# Mutating a nanobody against a Prevotella DUF4160 protein

The target was a DUF4160 domain-containing protein from an unclassified Prevotella, possibly just one domain of it.

Target sequence: MPTLFIIFGFRFMFYSNDHTPIHIHVIKDGCEAKYNVEPVELVFNHGFKRHDLSLIESIVLENKEIIIERWHSYFNK

Starting nanobody, numbered sequentially along the chain: QVQLQESGGGLVQAGGSLRLSCAASGTFYSINAMGWYRQAPGKERELVAGITSGGMIVYADSVKGRFTISRDNAKNTVYLQMNSLKPEDTAVYYCAVEDKLPGGPDDYYIYWGQGTQVTVSS

Co-folded model of the target and the binder:
Amino acid sequence: MPTLFIIFGFRFMFYSNDHTPIHIHVIKDGCEAKYNVEPVELVFNHGFKRHDLSLIESIVLENKEIIIERWHSYFNK
Amino acid sequence: QVQLQESGGGLVQAGGSLRLSCAASGTFYSINAMGWYRQAPGKERELVAGITSGGMIVYADSVKGRFTISRDNAKNTVYLQMNSLKPEDTAVYYCAVEDKLPGGPDDYYIYWGQGTQVTVSS
Repeated sequence: MPTLFIIFGFRFMFYSNDHTPIHIHVIKDGCEAKYNVEPVELVFNHGFKRHDLSLIESIVLENKEIIIERWHSYFNK
Repeated sequence: QVQLQESGGGLVQAGGSLRLSCAASGTFYSINAMGWYRQAPGKERELVAGITSGGMIVYADSVKGRFTISRDNAKNTVYLQMNSLKPEDTAVYYCAVEDKLPGGPDDYYIYWGQGTQVTVSS
């Protein structure tokens, strides 16, 4: 399960599942969230506060195209 | 030893602009990210903007569209262009450098600058 990047403690990674919609997992300090990427949408949140979710969403929106590119590369699609 | 040299703070009228810079020098294992936090009196220190060595970017919602982060990788220098400043942006702004340590996959350390005051008057 590859880590795409880490920024100030937020770890963004793909899990081994390759089903659509395209999605990304975020982990920090025992908290976890999952976002769909097309469109950018919170799927679930375990432990992140609203401020952190706002930062995570901003990161996903700002880096959407790179995340999508890495998804296709990792899953051979 | 690590040094973070910040500049660009000061007093500005609402609607004005400032440009912060922070040059990082010294011995790092592997710089992963650079960025800016801010802290207003009575509030927690919050991430304002960050950029990784690979070019991934984050902004706090409160500054999105008004602030622009950029980085000169050759100089280990991060910049924050702050436009359309509001009194609510008044805070001490801290440069932050996230270094990846060799100990384990999640072993990171954040170096902090001394802070520079930004004051936006109405």

All structures and binding effects here were computed rather than measured.

## Mutant 1

T52→V and V58→E changed the binder's CDR2. The starting design, the first incumbent, had no reliable pose, so neither old residue had known partners.

The mutant ranked lower and was dropped. Its pose was also uncertain, leaving no contacts to explain the result.

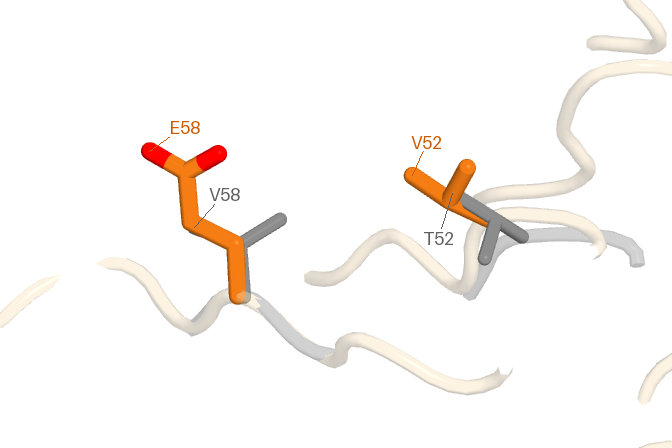
T52→V and V58→E, with the old binder overlaid on the new pose and no target residue near enough to draw; close-ups show old side chains gray, new ones orange and target residues blue. Dashes in these pictures mark polar contacts in a single prediction; the discussion ignores those that don't recur across predictions.

## Mutant 2

G50→L and Y59→D altered other CDR2 residues whose contacts were unknown.

This pair was predicted to bind worse than the start. Again, no dependable pose offered a reason.

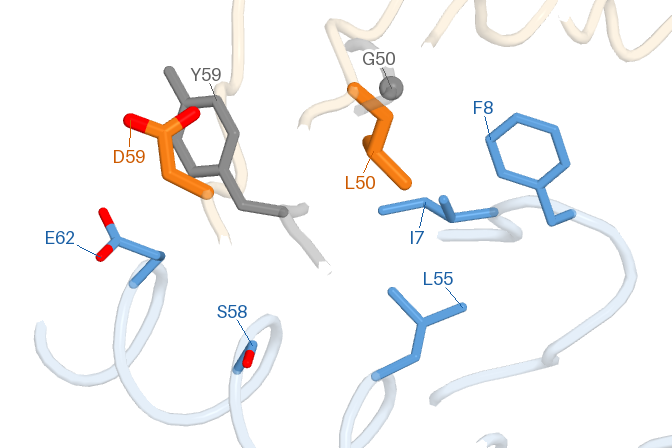
G50→L and Y59→D with target I7, F8, L55, S58 and E62.

## Mutant 3

G50→A added a methyl group and M56→F an aromatic ring, at CDR2 positions without established partners.

The mutant ranked higher and became the incumbent. A confident pose emerged, with binder A50 against target I7 and F8, and binder F56 against target L4, F5, N63 and I66. Covering these largely hydrophobic patches probably helped, though neither mutation could be credited alone.

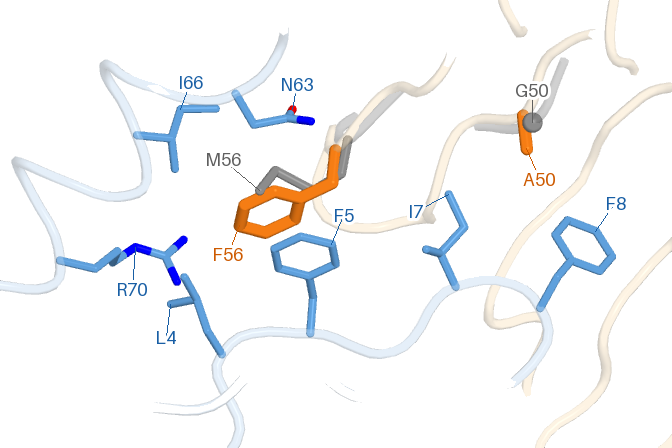
G50→A and M56→F with target L4, F5, I7, F8, N63, I66 and R70.

## Mutant 4

K100→V and Y108→L changed CDR3. The lysine had no lasting target contact, while the tyrosine rested on target I6.

Predicted binding improved, and both mutations were kept. Binder V100 stayed out of contact and L108 only grazed target I6 and G9, but CDR1's A33 now met target I7. The loops may have settled differently, although the contacts explained little.

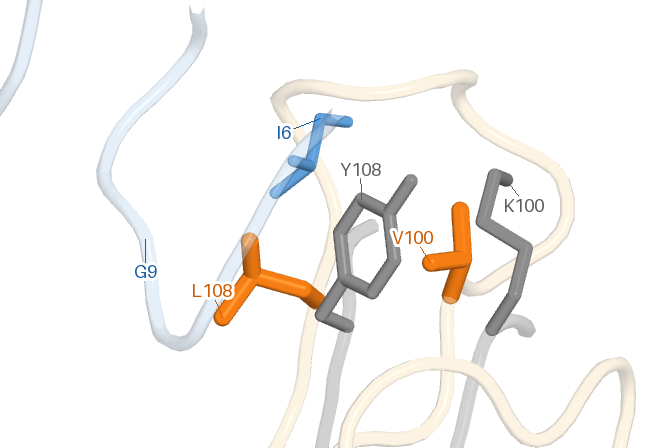
K100→V and Y108→L with target I6 and G9.

## Mutant 5

T52→R replaced a CDR2 residue lying against target I7, and D106→S removed a CDR3 carboxylate salt-bridged to target R11.

The pair ranked better and was carried forward. Binder R52 touched target F5 and I7 and hydrogen-bonded to the I6 backbone, while binder S106 held target R11 by a hydrogen bond. In the framework, E44 formed a salt bridge with target K49, and E46 packed against and hydrogen-bonded to target H51.

These polar gains may have outweighed the losses: binder A50, F56 and I57 left target I7, I66 and E62, respectively.

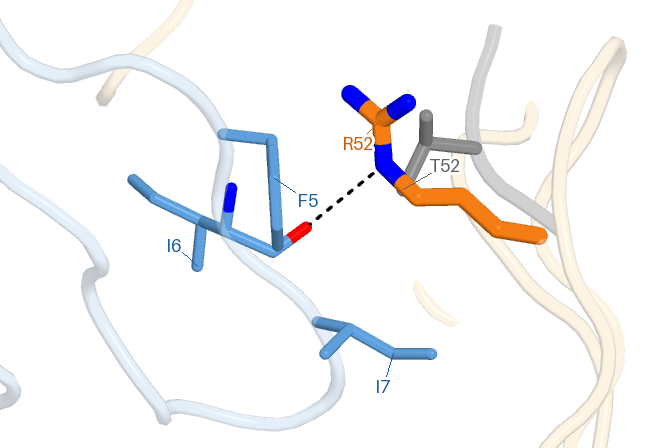
T52→R with target F5, I6 and I7.

## Mutant 6

G35→W in CDR1 and I110→F in CDR3 introduced larger side chains. The glycine had brushed target F8, and the isoleucine had packed against it.

The mutant ranked far below the incumbent and lost its confident pose. The added rings plausibly crowded the space that F8 occupied.

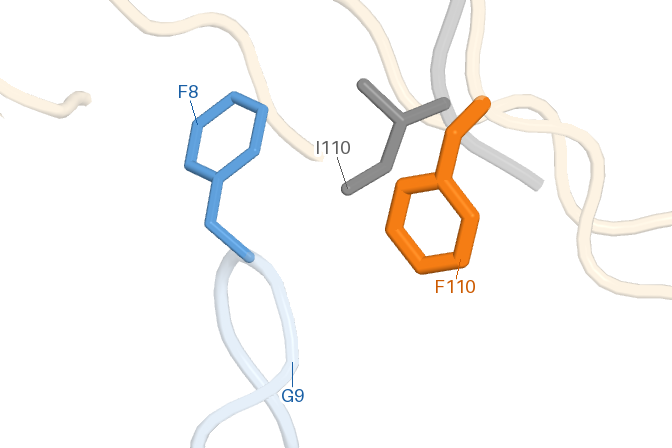
I110→F overlaid on the earlier pose, with target F8 and G9.

## Mutant 7

F56→D replaced the CDR2 ring that touched target F5, I7, I59, E62 and N63. A96→W enlarged a CDR3 residue lying against target F8.

Predicted binding was much worse, and no reliable pose remained. Aspartate likely suited a mostly hydrophobic patch beside target E62 poorly, and tryptophan may have obstructed F8.

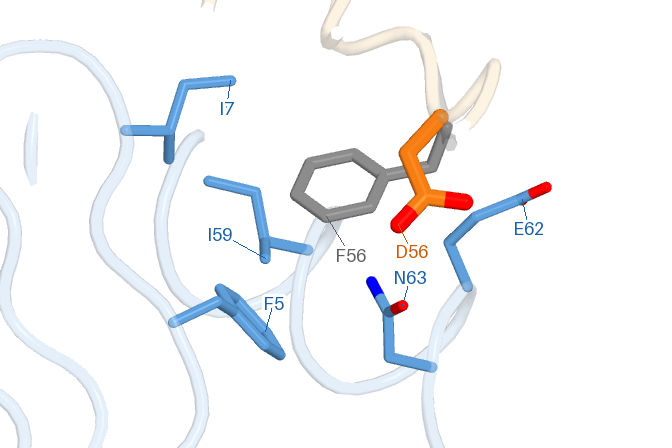
F56→D overlaid on the earlier pose, with target F5, I7, I59, E62 and N63.

## Mutant 8

R52→V removed the CDR2 arginine contacting target F5, I6 and I7. E98→T shortened a CDR3 residue that packed on target I7 and F8 and hydrogen-bonded to the backbone of F8 and G9.

This mutant ranked much lower, with an uncertain pose. Threonine may have been too short to reach the target's loop backbone, though the valine could also have contributed.

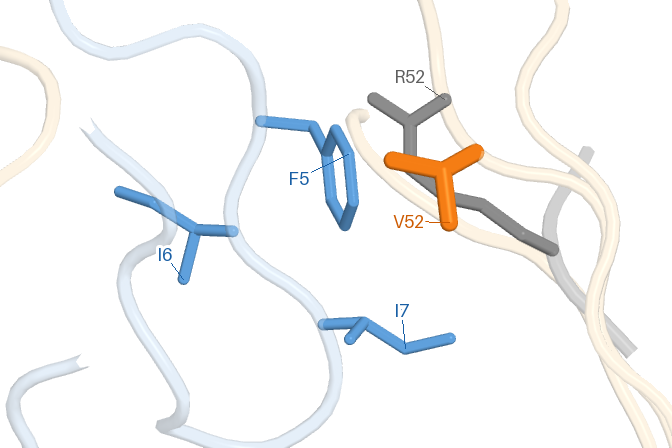
R52→V with target F5, I6 and I7.

## Mutant 9

R52→M made that same CDR2 position nonpolar, while V97→I enlarged a CDR3 residue that lightly touched target F8.

The ranking fell sharply, and the pose became unreliable. Position 52 might have preferred a polar side chain, or the isoleucine might have disturbed the base of CDR3.

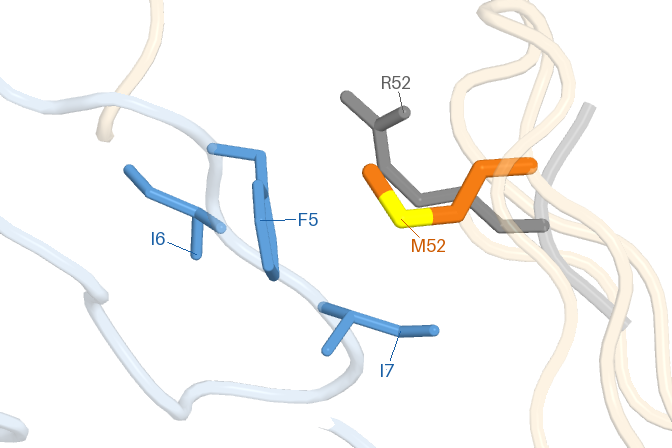
R52→M with target F5, I6 and I7.

## Mutant 10

V58→L lengthened a CDR2 residue packed on target I59. P105→K replaced a CDR3 proline that skimmed target I6.

The mutant was predicted to bind worse than the incumbent. Binder L58 added target L55 and S106 gained a backbone hydrogen bond with target R11, but binder K105 made no steady contact. Binder A33 lost target I7, and binder R52 and F56 lost target F5, suggesting a shift away from the target's strand.

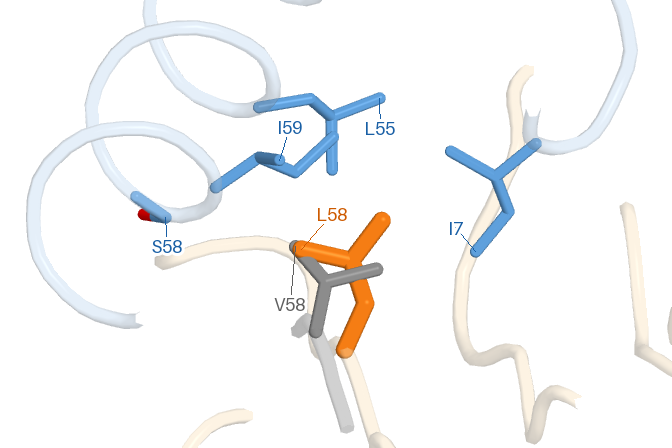
V58→L with target I7, L55, S58 and I59.

## Mutant 11

A33→M extended a CDR1 residue nestled against target I7 and F8. S106→L removed the CDR3 hydroxyl hydrogen-bonded to target R11.

The pair ranked far worse and had no trustworthy pose. Methionine may have overfilled a tight space, and leucine's side chain could not hydrogen-bond to arginine.

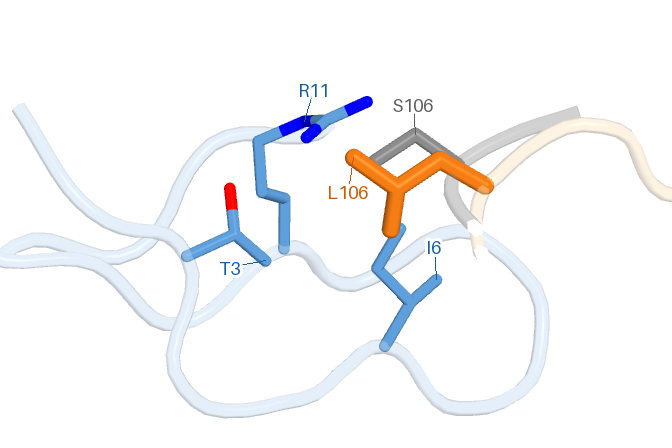
S106→L overlaid on the earlier pose, with target T3, I6 and R11.

## Mutant 12

R52→T restored the original CDR2 threonine in place of the arginine contacting target F5, I6 and I7. V58→A trimmed a CDR2 residue resting on target I59.

The mutant ranked higher and took over as incumbent. Binder T52 touched only target I7, and binder A58 retained target I59. Binder A50 regained target I7 and F56 picked up target L4 and I66, while the framework links to target K49 and H51 disappeared.

Smaller side chains perhaps let CDR2 seat more closely. Evidently the arginine's hydrogen bond was dispensable.

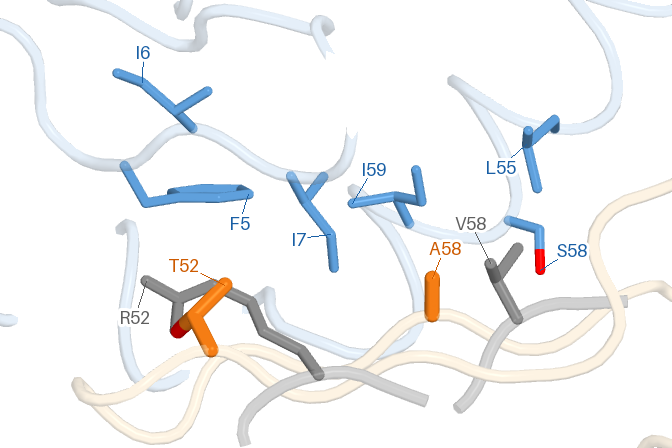
R52→T and V58→A with target F5, I6, I7, L55, S58 and I59.

## Mutant 13

S30→N in CDR1 and G104→S in CDR3 replaced residues with no persistent target contacts.

The ranking was essentially unchanged, so the incumbent stayed. Neither new residue engaged the target, which probably explained the tolerance, although binder P105 slipped off target I6.

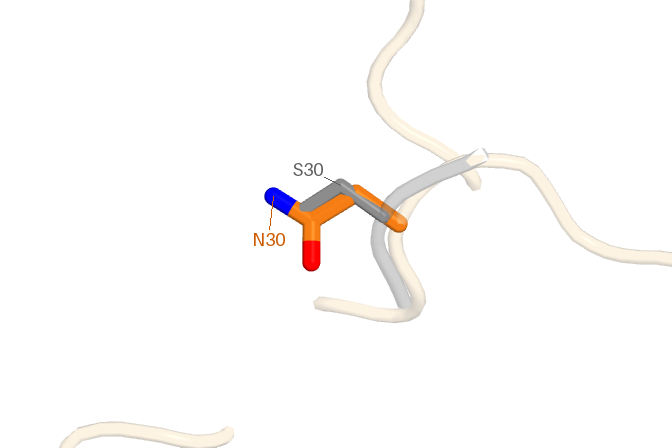
S30→N, with no target residue near enough to draw.

## Mutant 14

I51→A shrank a CDR2 residue that grazed target I7. Y59→G removed a CDR2 ring packed on target E62, at a position whose backbone hydrogen-bonded to target S58.

Predicted binding weakened. Binder G59 kept the backbone bond but lost target E62, and binder A51 had no steady contact. Binder A58 gained target I7, while L108 lost target I6. Reduced packing and a looser CDR2 were plausible causes.

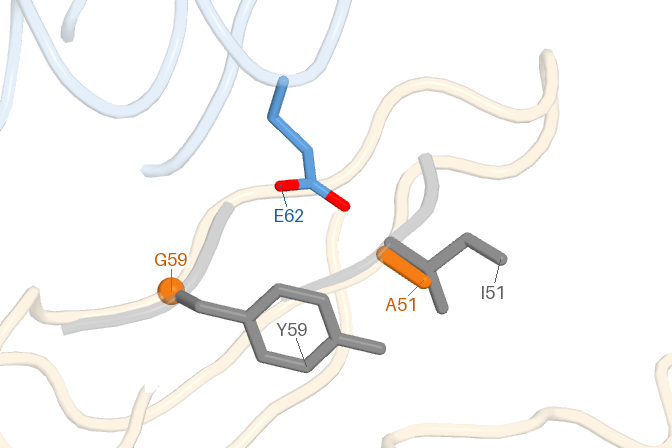
I51→A and Y59→G with target E62.

## Mutant 15

F56→G removed the CDR2 ring covering target L4, F5, N63 and I66. I57→L changed its neighbor, which packed on target E62 and made a backbone hydrogen bond with target N63.

The mutant ranked far lower. Binder L57 preserved both interactions, but G56 merely brushed target N63, making the missing ring the likelier cause. Binder A58 gained target I7, while A50 lost it and P105 lost target I6.

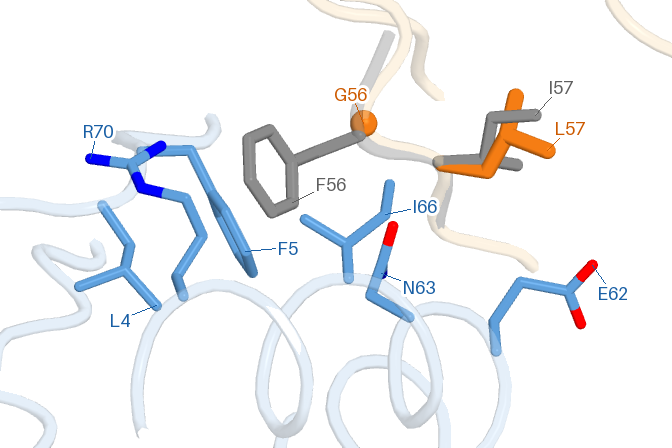
F56→G and I57→L with target L4, F5, E62, N63, I66 and R70.

## Mutant 16

F56→M and A58→V returned two CDR2 positions to their starting residues. The phenylalanine had touched target L4, F5, N63 and I66, and the alanine target I59.

This combination was predicted to bind much worse and was dropped. Binder M56 lost target L4. Binder V58 added target I7 and S58, but binder Y59 lost its backbone hydrogen bond with that serine. Methionine may have filled the patch less well, while valine's bulk may have displaced the neighboring backbone.

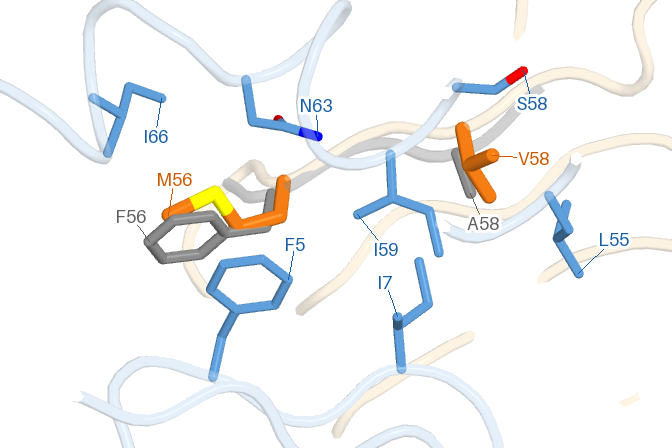
F56→M and A58→V with target F5, I7, L55, S58, I59, N63 and I66.

## The resulting design

Mutant 12 was the best overall, ranking far above the start with a confident predicted interface. It carried G50→A, M56→F, V58→A, K100→V, D106→S and Y108→L.

Final sequence: QVQLQESGGGLVQAGGSLRLSCAASGTFYSINAMGWYRQAPGKERELVAAITSGGFIAYADSVKGRFTISRDNAKNTVYLQMNSLKPEDTAVYYCAVEDVLPGGPSDLYIYWGQGTQVTVSS

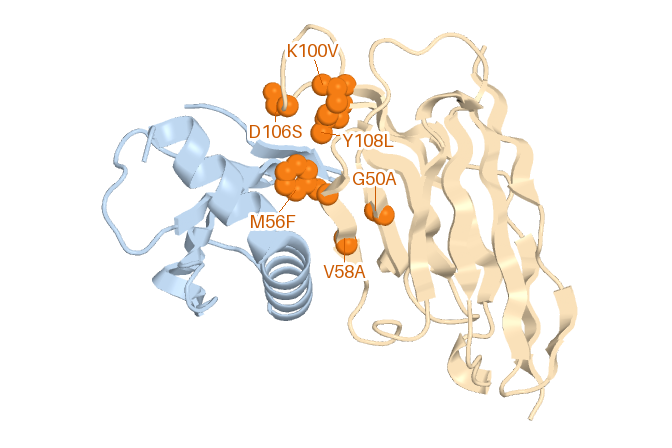
The final complex, with the target pale blue, the binder pale orange and side chains that differ from the start as orange spheres.

## What the predictions favor

The predictions favored close hydrophobic packing around target I7 and F8. Binder A33 and A50 met both, T52 touched I7, and Y37, L47, A96 and I110 surrounded F8. Beside them, binder P105 and L108 covered target I6. An aromatic ring was preferred at binder position 56, spanning target L4, F5, N63 and I66, and a small residue at 58, against target I59.

Polar contacts completed the modelled interface. Binder N32 hydrogen-bonded to the target's I6 backbone, and E98 to its F8 and G9 backbone. Along the target's helical surface, binder I57 and Y59 made backbone hydrogen bonds with N63 and S58 and packed on E62. Binder D61 and K64 hydrogen-bonded to target S54 and S58, respectively.

Because mutations came in pairs, individual preferences remained inferences. The predictions argued against bulk at binder positions 33, 35, 96 and 110, against removing the rings at 56 and 59, against shortening E98, and against nonpolar replacements at 52 and 106.